# Side-chain replacements in a nanobody against RegA

The target is the photosynthetic apparatus regulatory protein RegA from Fundidesulfovibrio.

Target sequence: MQQEPIELLVVDDETPVRLSLAAYLEDEGFRVRTAESAEQAISSATEHPPVLAVVDLRLPGMDGASLILELAKRLPGMKFLIHTGSTKFSLSDDLKSAGLDDSQVFFKPVLDMGDMAAKILQLVQGPTR

Starting nanobody, numbered sequentially along the chain: QVQLVETGGGSVQAGDSLTLSCAASERIDSFDTLGWYRQVPGKEREPVAALYVKFNITNYADSVEGRFTISRDNAKNTMYLRMSSLKPEDTAVYYCAAGEILRRGRSKIYWGQGTQVTVSS

All structures and effects on binding described here are computed rather than measured.

## Gly105Ala/Ile109Leu

Both replacements lie in the nanobody's CDR3 loop, where the Gly105 backbone hydrogen-bonds to RegA Glu28 and Ile109 rests against RegA Asp112. The pair is predicted to strengthen binding greatly, and this variant becomes the working design.

Ala105 keeps the hydrogen bond and reaches RegA Ala117 and Ala118, while Leu109 meets RegA Leu111. Elsewhere, nanobody Glu65 gains a salt bridge to RegA Arg58, although several contacts with RegA Tyr24 disappear. Better nonpolar packing probably helps, but neither replacement can be credited alone.

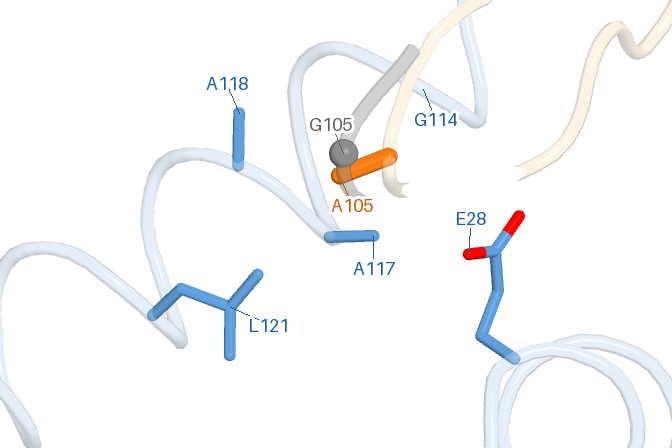
Gly105Ala, with the old residue in gray, the new one in orange, and RegA residues including Glu28, Ala117 and Ala118 in blue. Throughout, dashed lines are the polar contacts of just the one model drawn; some don't hold up in repeat predictions, and the text doesn't count them.

## Thr33Ala

Thr33, in CDR1, hydrogen-bonds to the backbone of RegA Leu111. The calculation strongly disfavors alanine here, and threonine stays. Ala33 only grazes that leucine, and nanobody Ala105 loses its packing against the target helix. Removing the hydroxyl and shrinking the side chain, with nothing to compensate, may loosen the fit.

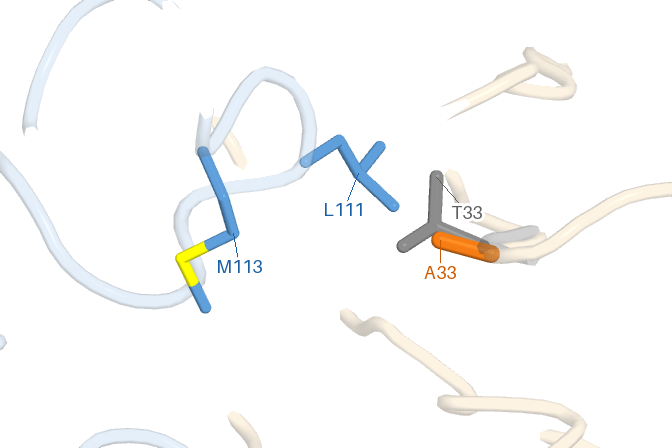
Thr33Ala beside RegA Leu111 and Met113.

## Ile101Tyr

Ile101, in CDR3, lies against RegA Tyr24 and Met113. Tyrosine is predicted to impair binding and is not adopted. The ring keeps both partners, and nanobody Tyr52 gains contact with the same methionine, so the contacts do not explain the decline.

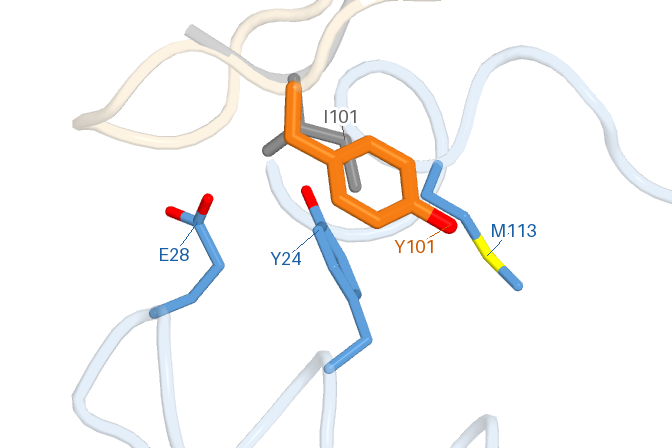
Ile101Tyr with RegA Tyr24, Glu28 and Met113.

## Asp29Ser

Asp29, in CDR1, has no lasting contact with the target. Serine leaves predicted binding essentially unchanged, and the working design stands. Ser29 also finds no partner, which probably accounts for the tolerance. Nanobody Thr33 loses its hydrogen bond to RegA Leu111, suggesting that this bond alone is not decisive.

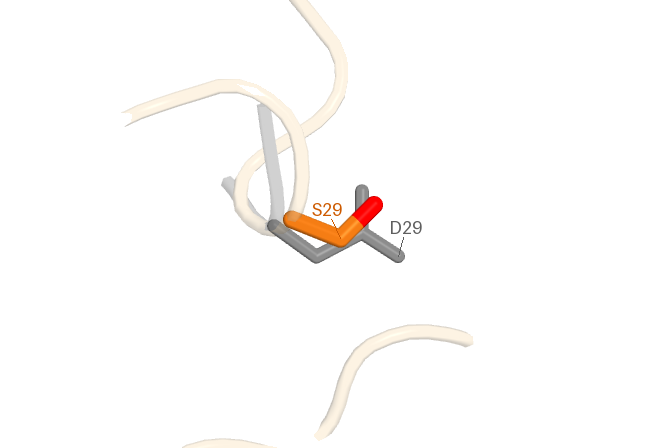
Asp29Ser, with no RegA residue near enough to be drawn.

## Thr33Arg/Arg106Lys

Thr33 bonds to the RegA Leu111 backbone, while Arg106, in CDR3, only brushes RegA Gly114. This variant is predicted to impair binding severely and is dropped. The nanobody can no longer be placed reliably on the target. Arginine may be too long for position 33, though an effect of the lysine cannot be excluded.

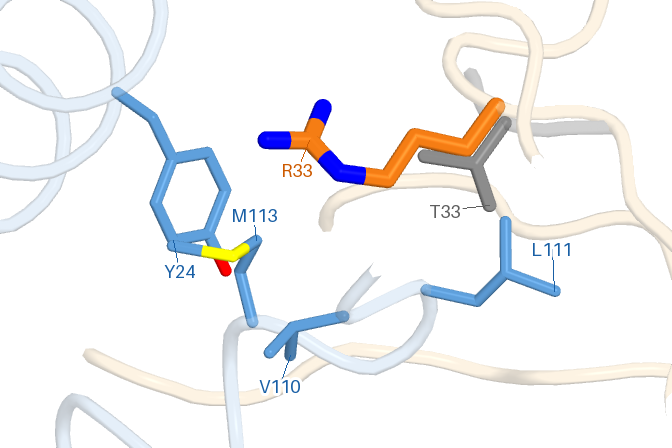
Thr33Arg with RegA Tyr24, Val110, Leu111 and Met113.

## Tyr52Met/Ala97Leu

Tyr52, in CDR2, hydrogen-bonds to the RegA Val110 backbone, and Ala97, in CDR3, is just within reach of RegA Leu111. The double replacement is heavily disfavored by the calculation and is discarded. No dependable binding geometry emerges. Methionine lacks the tyrosine hydroxyl and leucine adds bulk, so either could be responsible.

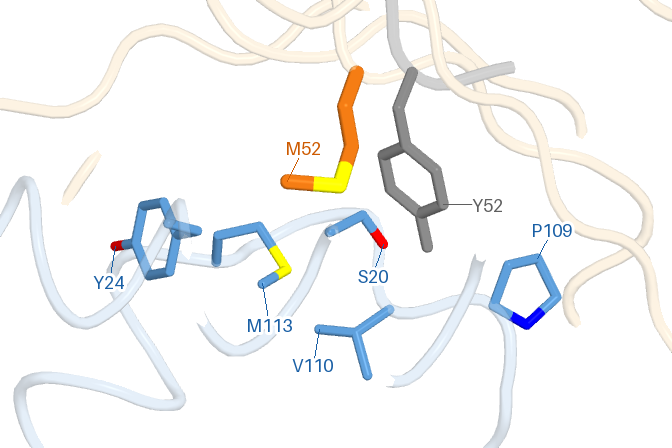
Tyr52Met near RegA Ser20, Tyr24, Val110 and Met113.

## Asn59Tyr/Ile101Trp

Asn59, in CDR2, contacts RegA Val17 and Pro109, while Ile101 contacts RegA Tyr24 and Met113. Introducing both aromatic residues is predicted to weaken binding sharply, and neither is kept. The modelled complex is too uncertain to assign contacts, but crowding by one or both rings is plausible.

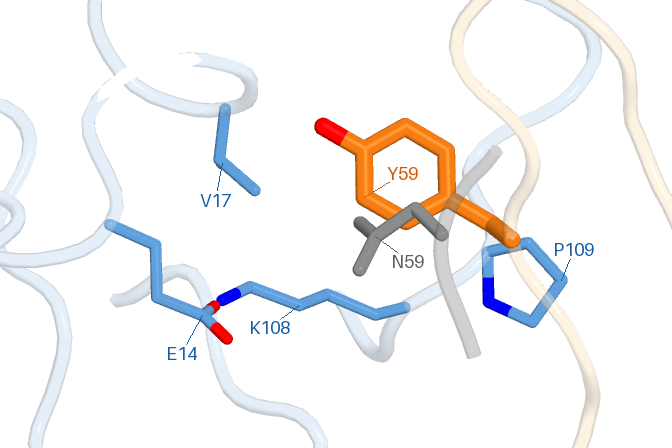
Asn59Tyr among RegA Glu14, Val17, Lys108 and Pro109.

## Gly35Phe/Arg103His

Gly35, in CDR1, makes marginal contact with RegA Leu111, and Arg103, in CDR3, forms a salt bridge with RegA Asp27. The calculation disfavors this variant by a wide margin, leaving the working design in place. Its orientation on RegA is unresolved. Phenylalanine may not fit the space at position 35, and a mostly neutral histidine would substitute poorly in the salt bridge.

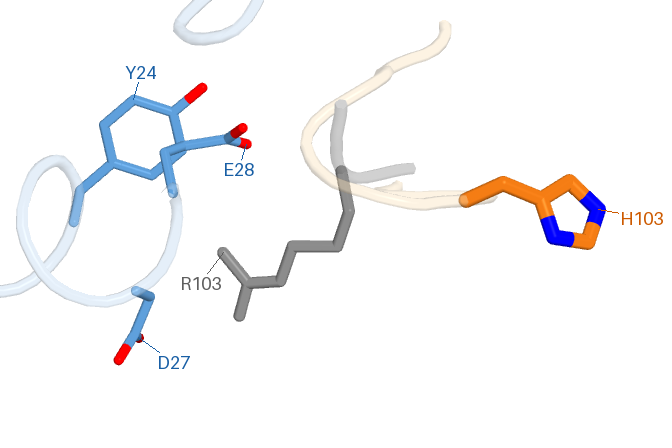
Arg103His near RegA Tyr24, Asp27 and Glu28, with the variant superimposed on the earlier design's pose.

## Ala105Pro/Ser107Trp

Ala105 bonds through its backbone to RegA Glu28 and touches RegA Ala117 and Ala118. Nearby in CDR3, Ser107 hydrogen-bonds to RegA Asp112 and the Gly114 backbone. The replacements are predicted to impair binding greatly and are set aside.

Trp107 lies against RegA Tyr24, Met113 and Gly114, while nanobody Ile101 loses its packing. Pro105 disengages, and nanobody Arg104 loses its own bond to RegA Glu28. Proline has no backbone NH to donate, and tryptophan may displace Ile101, so both could distort the loop.

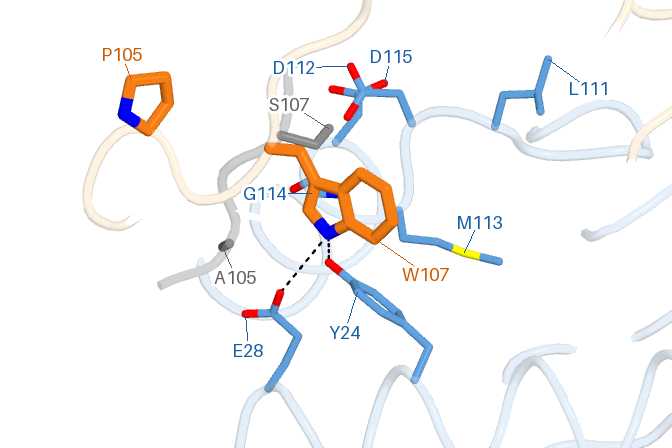
Ala105Pro/Ser107Trp with RegA Tyr24, Glu28, Asp112, Met113 and Gly114.

## Ile57Val

Ile57, in CDR2, rests on RegA Pro16. Valine is predicted to improve binding and enters the working design. Although one carbon smaller, it touches both Pro16 and Val17 of RegA, perhaps because it lets the loop settle more closely against their helix.

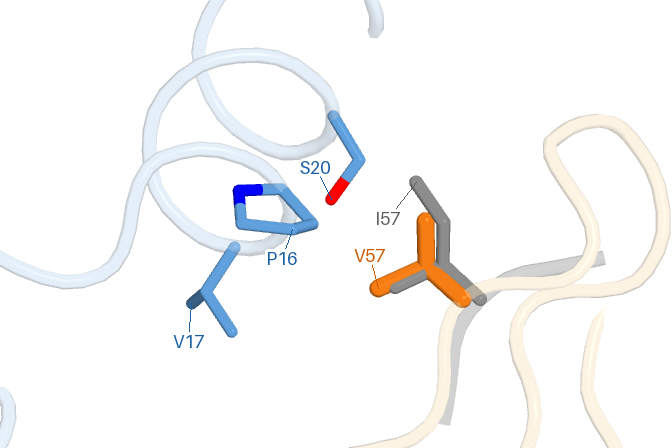
Ile57Val beside RegA Pro16, Val17 and Ser20.

## Thr33Ala in the Val57 background

With Val57 in place, Thr33 still bonds to the RegA Leu111 backbone. Alanine is predicted to weaken binding greatly and is not retained. Ala33 contacts the leucine without a hydrogen bond, and nanobody Arg103 loses its salt bridge to RegA Asp27. Added packing by nanobody Tyr52 and Val57 apparently fails to compensate.

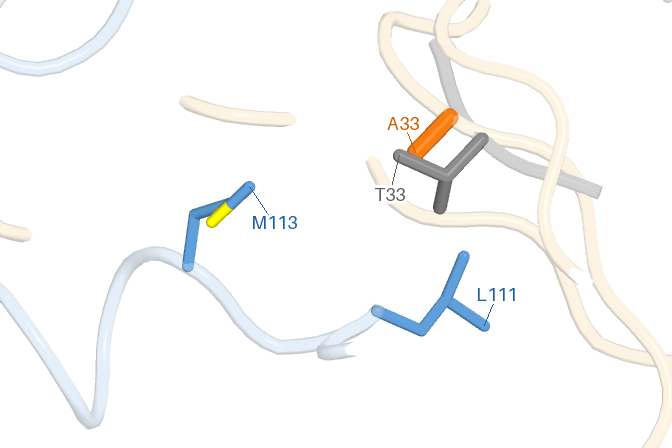
Thr33Ala next to RegA Leu111 and Met113.

## Thr33Ala/Ile101Tyr

Here Thr33, bonded to the RegA Leu111 backbone, is replaced together with Ile101, which touches RegA Tyr24 and Met113. The calculation favors the combination, which becomes the working design.

Tyr101 preserves the packing and now hydrogen-bonds to the RegA Leu111 backbone itself, while Ala33 makes only faint contact. Alanine probably clears room for the tyrosine hydroxyl to take over threonine's role. That would explain why each replacement is disfavored alone, although the lone tyrosine variant also lacks Val57.

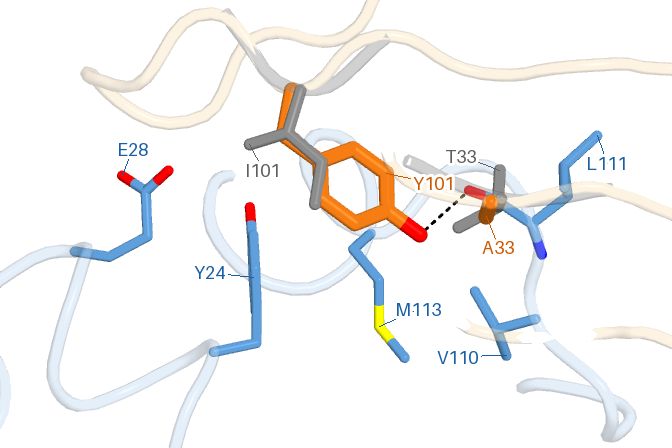
Thr33Ala/Ile101Tyr with RegA Tyr24, Leu111 and Met113.

## Val57Ile/Ser107Gly

Val57 now contacts RegA Pro16 and Ser20, and Ser107 bonds to RegA Asp112 and Gly114. Changing both is predicted to impair binding severely, so neither change is carried forward. Ile57 retains only the proline contact, Gly107 has no stable partner, and nanobody Ala105 loses its bond to RegA Glu28. Removing the serine hydroxyl may unfasten CDR3, but isoleucine could also contribute.

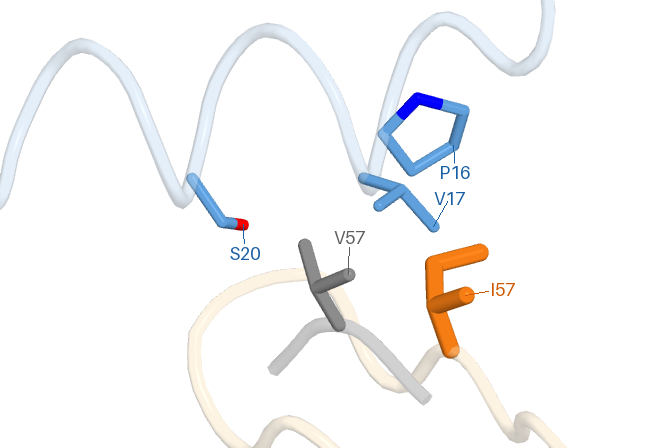
Val57Ile near RegA Pro16, Val17 and Ser20.

## Gly99Asp/Arg104Glu

In CDR3, Gly99 skims RegA Leu111, and the Arg104 backbone bonds to RegA Glu28. The acidic pair is strongly disfavored by the calculation and is rejected. Glu104 keeps the backbone bond, but Asp99 contacts RegA Leu111 with its charge close to RegA Asp112, and nanobody Tyr101 loses its hydrogen bond. Repulsion from this acidic surface is a likely cause.

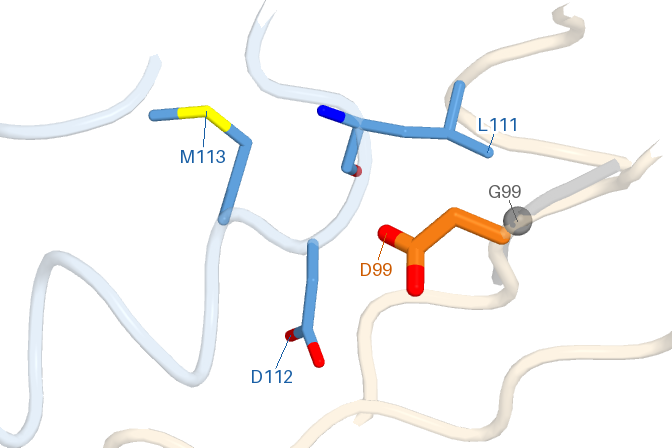
Gly99Asp beside RegA Leu111, Asp112 and Met113.

## Tyr101Ser

Tyr101 lies against RegA Tyr24 and Met113 and bonds to the target's Leu111 backbone. Serine is predicted to weaken binding sharply, so tyrosine remains. Ser101 makes only glancing contact with RegA Glu28. It offers a hydroxyl but appears too short to fill the site or reach the target backbone.

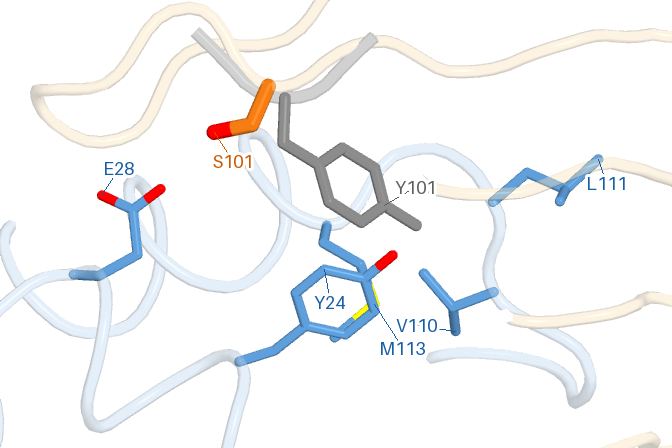
Tyr101Ser with RegA Tyr24, Glu28, Leu111 and Met113.

## Val57Ile

Val57, in contact with RegA Pro16 and Ser20, now reverts to isoleucine on its own. The calculation heavily disfavors the reversion, and valine is kept. Ile57 touches the same residues, while nanobody Asp62 loses a hydrogen bond to the RegA Ser86 backbone. The extra carbon may shift the nanobody, but the contacts do not readily explain so large an effect.

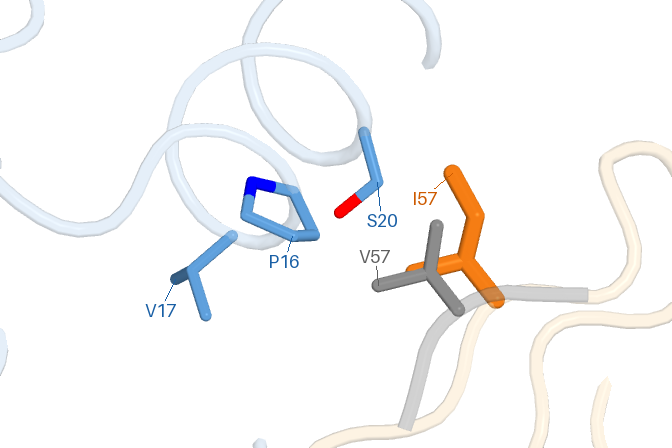
Val57Ile alongside RegA Pro16, Val17 and Ser20.

## Gly99Ser/Tyr101Asp

Gly99 lightly touches RegA Leu111, while Tyr101 bonds to that residue's backbone and contacts RegA Tyr24 and Met113. This variant is predicted to impair binding greatly and is not adopted. Ser99 remains marginal, Asp101 holds no lasting contact, and nanobody Ala105 loses its bond to RegA Glu28. Loss of the ring probably dominates, as Tyr101Ser suggests, despite a new salt bridge from nanobody Arg103 to that glutamate.

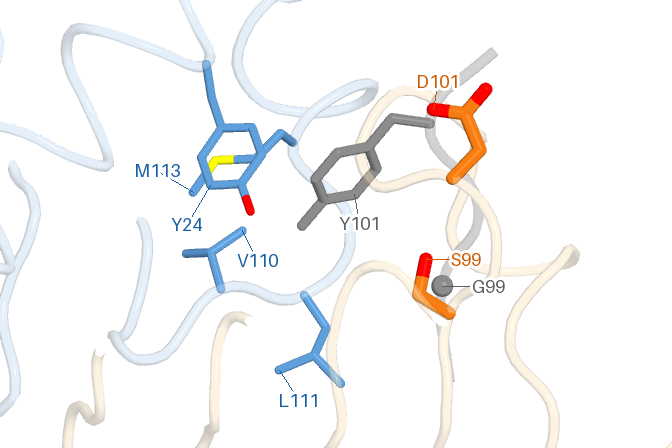
Gly99Ser/Tyr101Asp with RegA Tyr24, Val110, Leu111 and Met113.

## Thr33Ala/Ile57Val/Ile101Tyr/Gly105Ala/Ile109Leu

The best design overall carries these five replacements. It is predicted to bind far better than the starting nanobody, and its interface is modelled with confidence.

Final sequence: QVQLVETGGGSVQAGDSLTLSCAASERIDSFDALGWYRQVPGKEREPVAALYVKFNVTNYADSVEGRFTISRDNAKNTMYLRMSSLKPEDTAVYYCAAGEYLRRARSKLYWGQGTQVTVSS

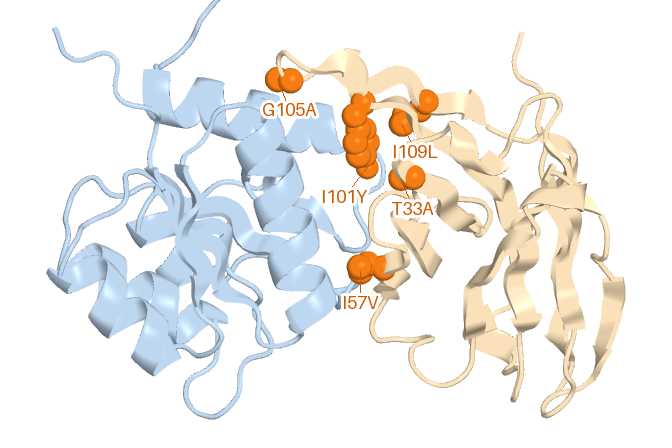
The final complex, with RegA in pale blue, the nanobody in pale orange and the side chains that differ from the start as orange spheres.

## What the predictions favor against RegA

The predictions favor a binder that covers the RegA loop around Pro109 and Leu111 and hydrogen-bonds to its backbone. Nanobody Tyr37, Pro47, Ala50, Asn59 and Leu109 supply packing, while Tyr52 and Tyr101 each combine a ring against RegA Met113 with a bond to the target backbone. Tyrosine at 101 is favored together with alanine at 33, so these positions are best chosen as a pair.

Against the target helices, the preferred design has compact side chains: valine at 57, alanine at 105 and a hydrogen-bonding serine at 107. Around them, nanobody Lys54 pairs with RegA Asp27, nanobody Asp62 and Glu65 pair with RegA Arg58, and the CDR3 backbone holds RegA Glu28.

The calculations argue against isoleucine at 57, a short polar residue at 101, and alanine at 33 without Tyr101. Less certainly, because the evidence comes from paired replacements, they also disfavor added negative charge in CDR3, proline at 105, loss of the hydroxyl at 52 or 107, and bulky side chains at 33, 35, 59 or 97.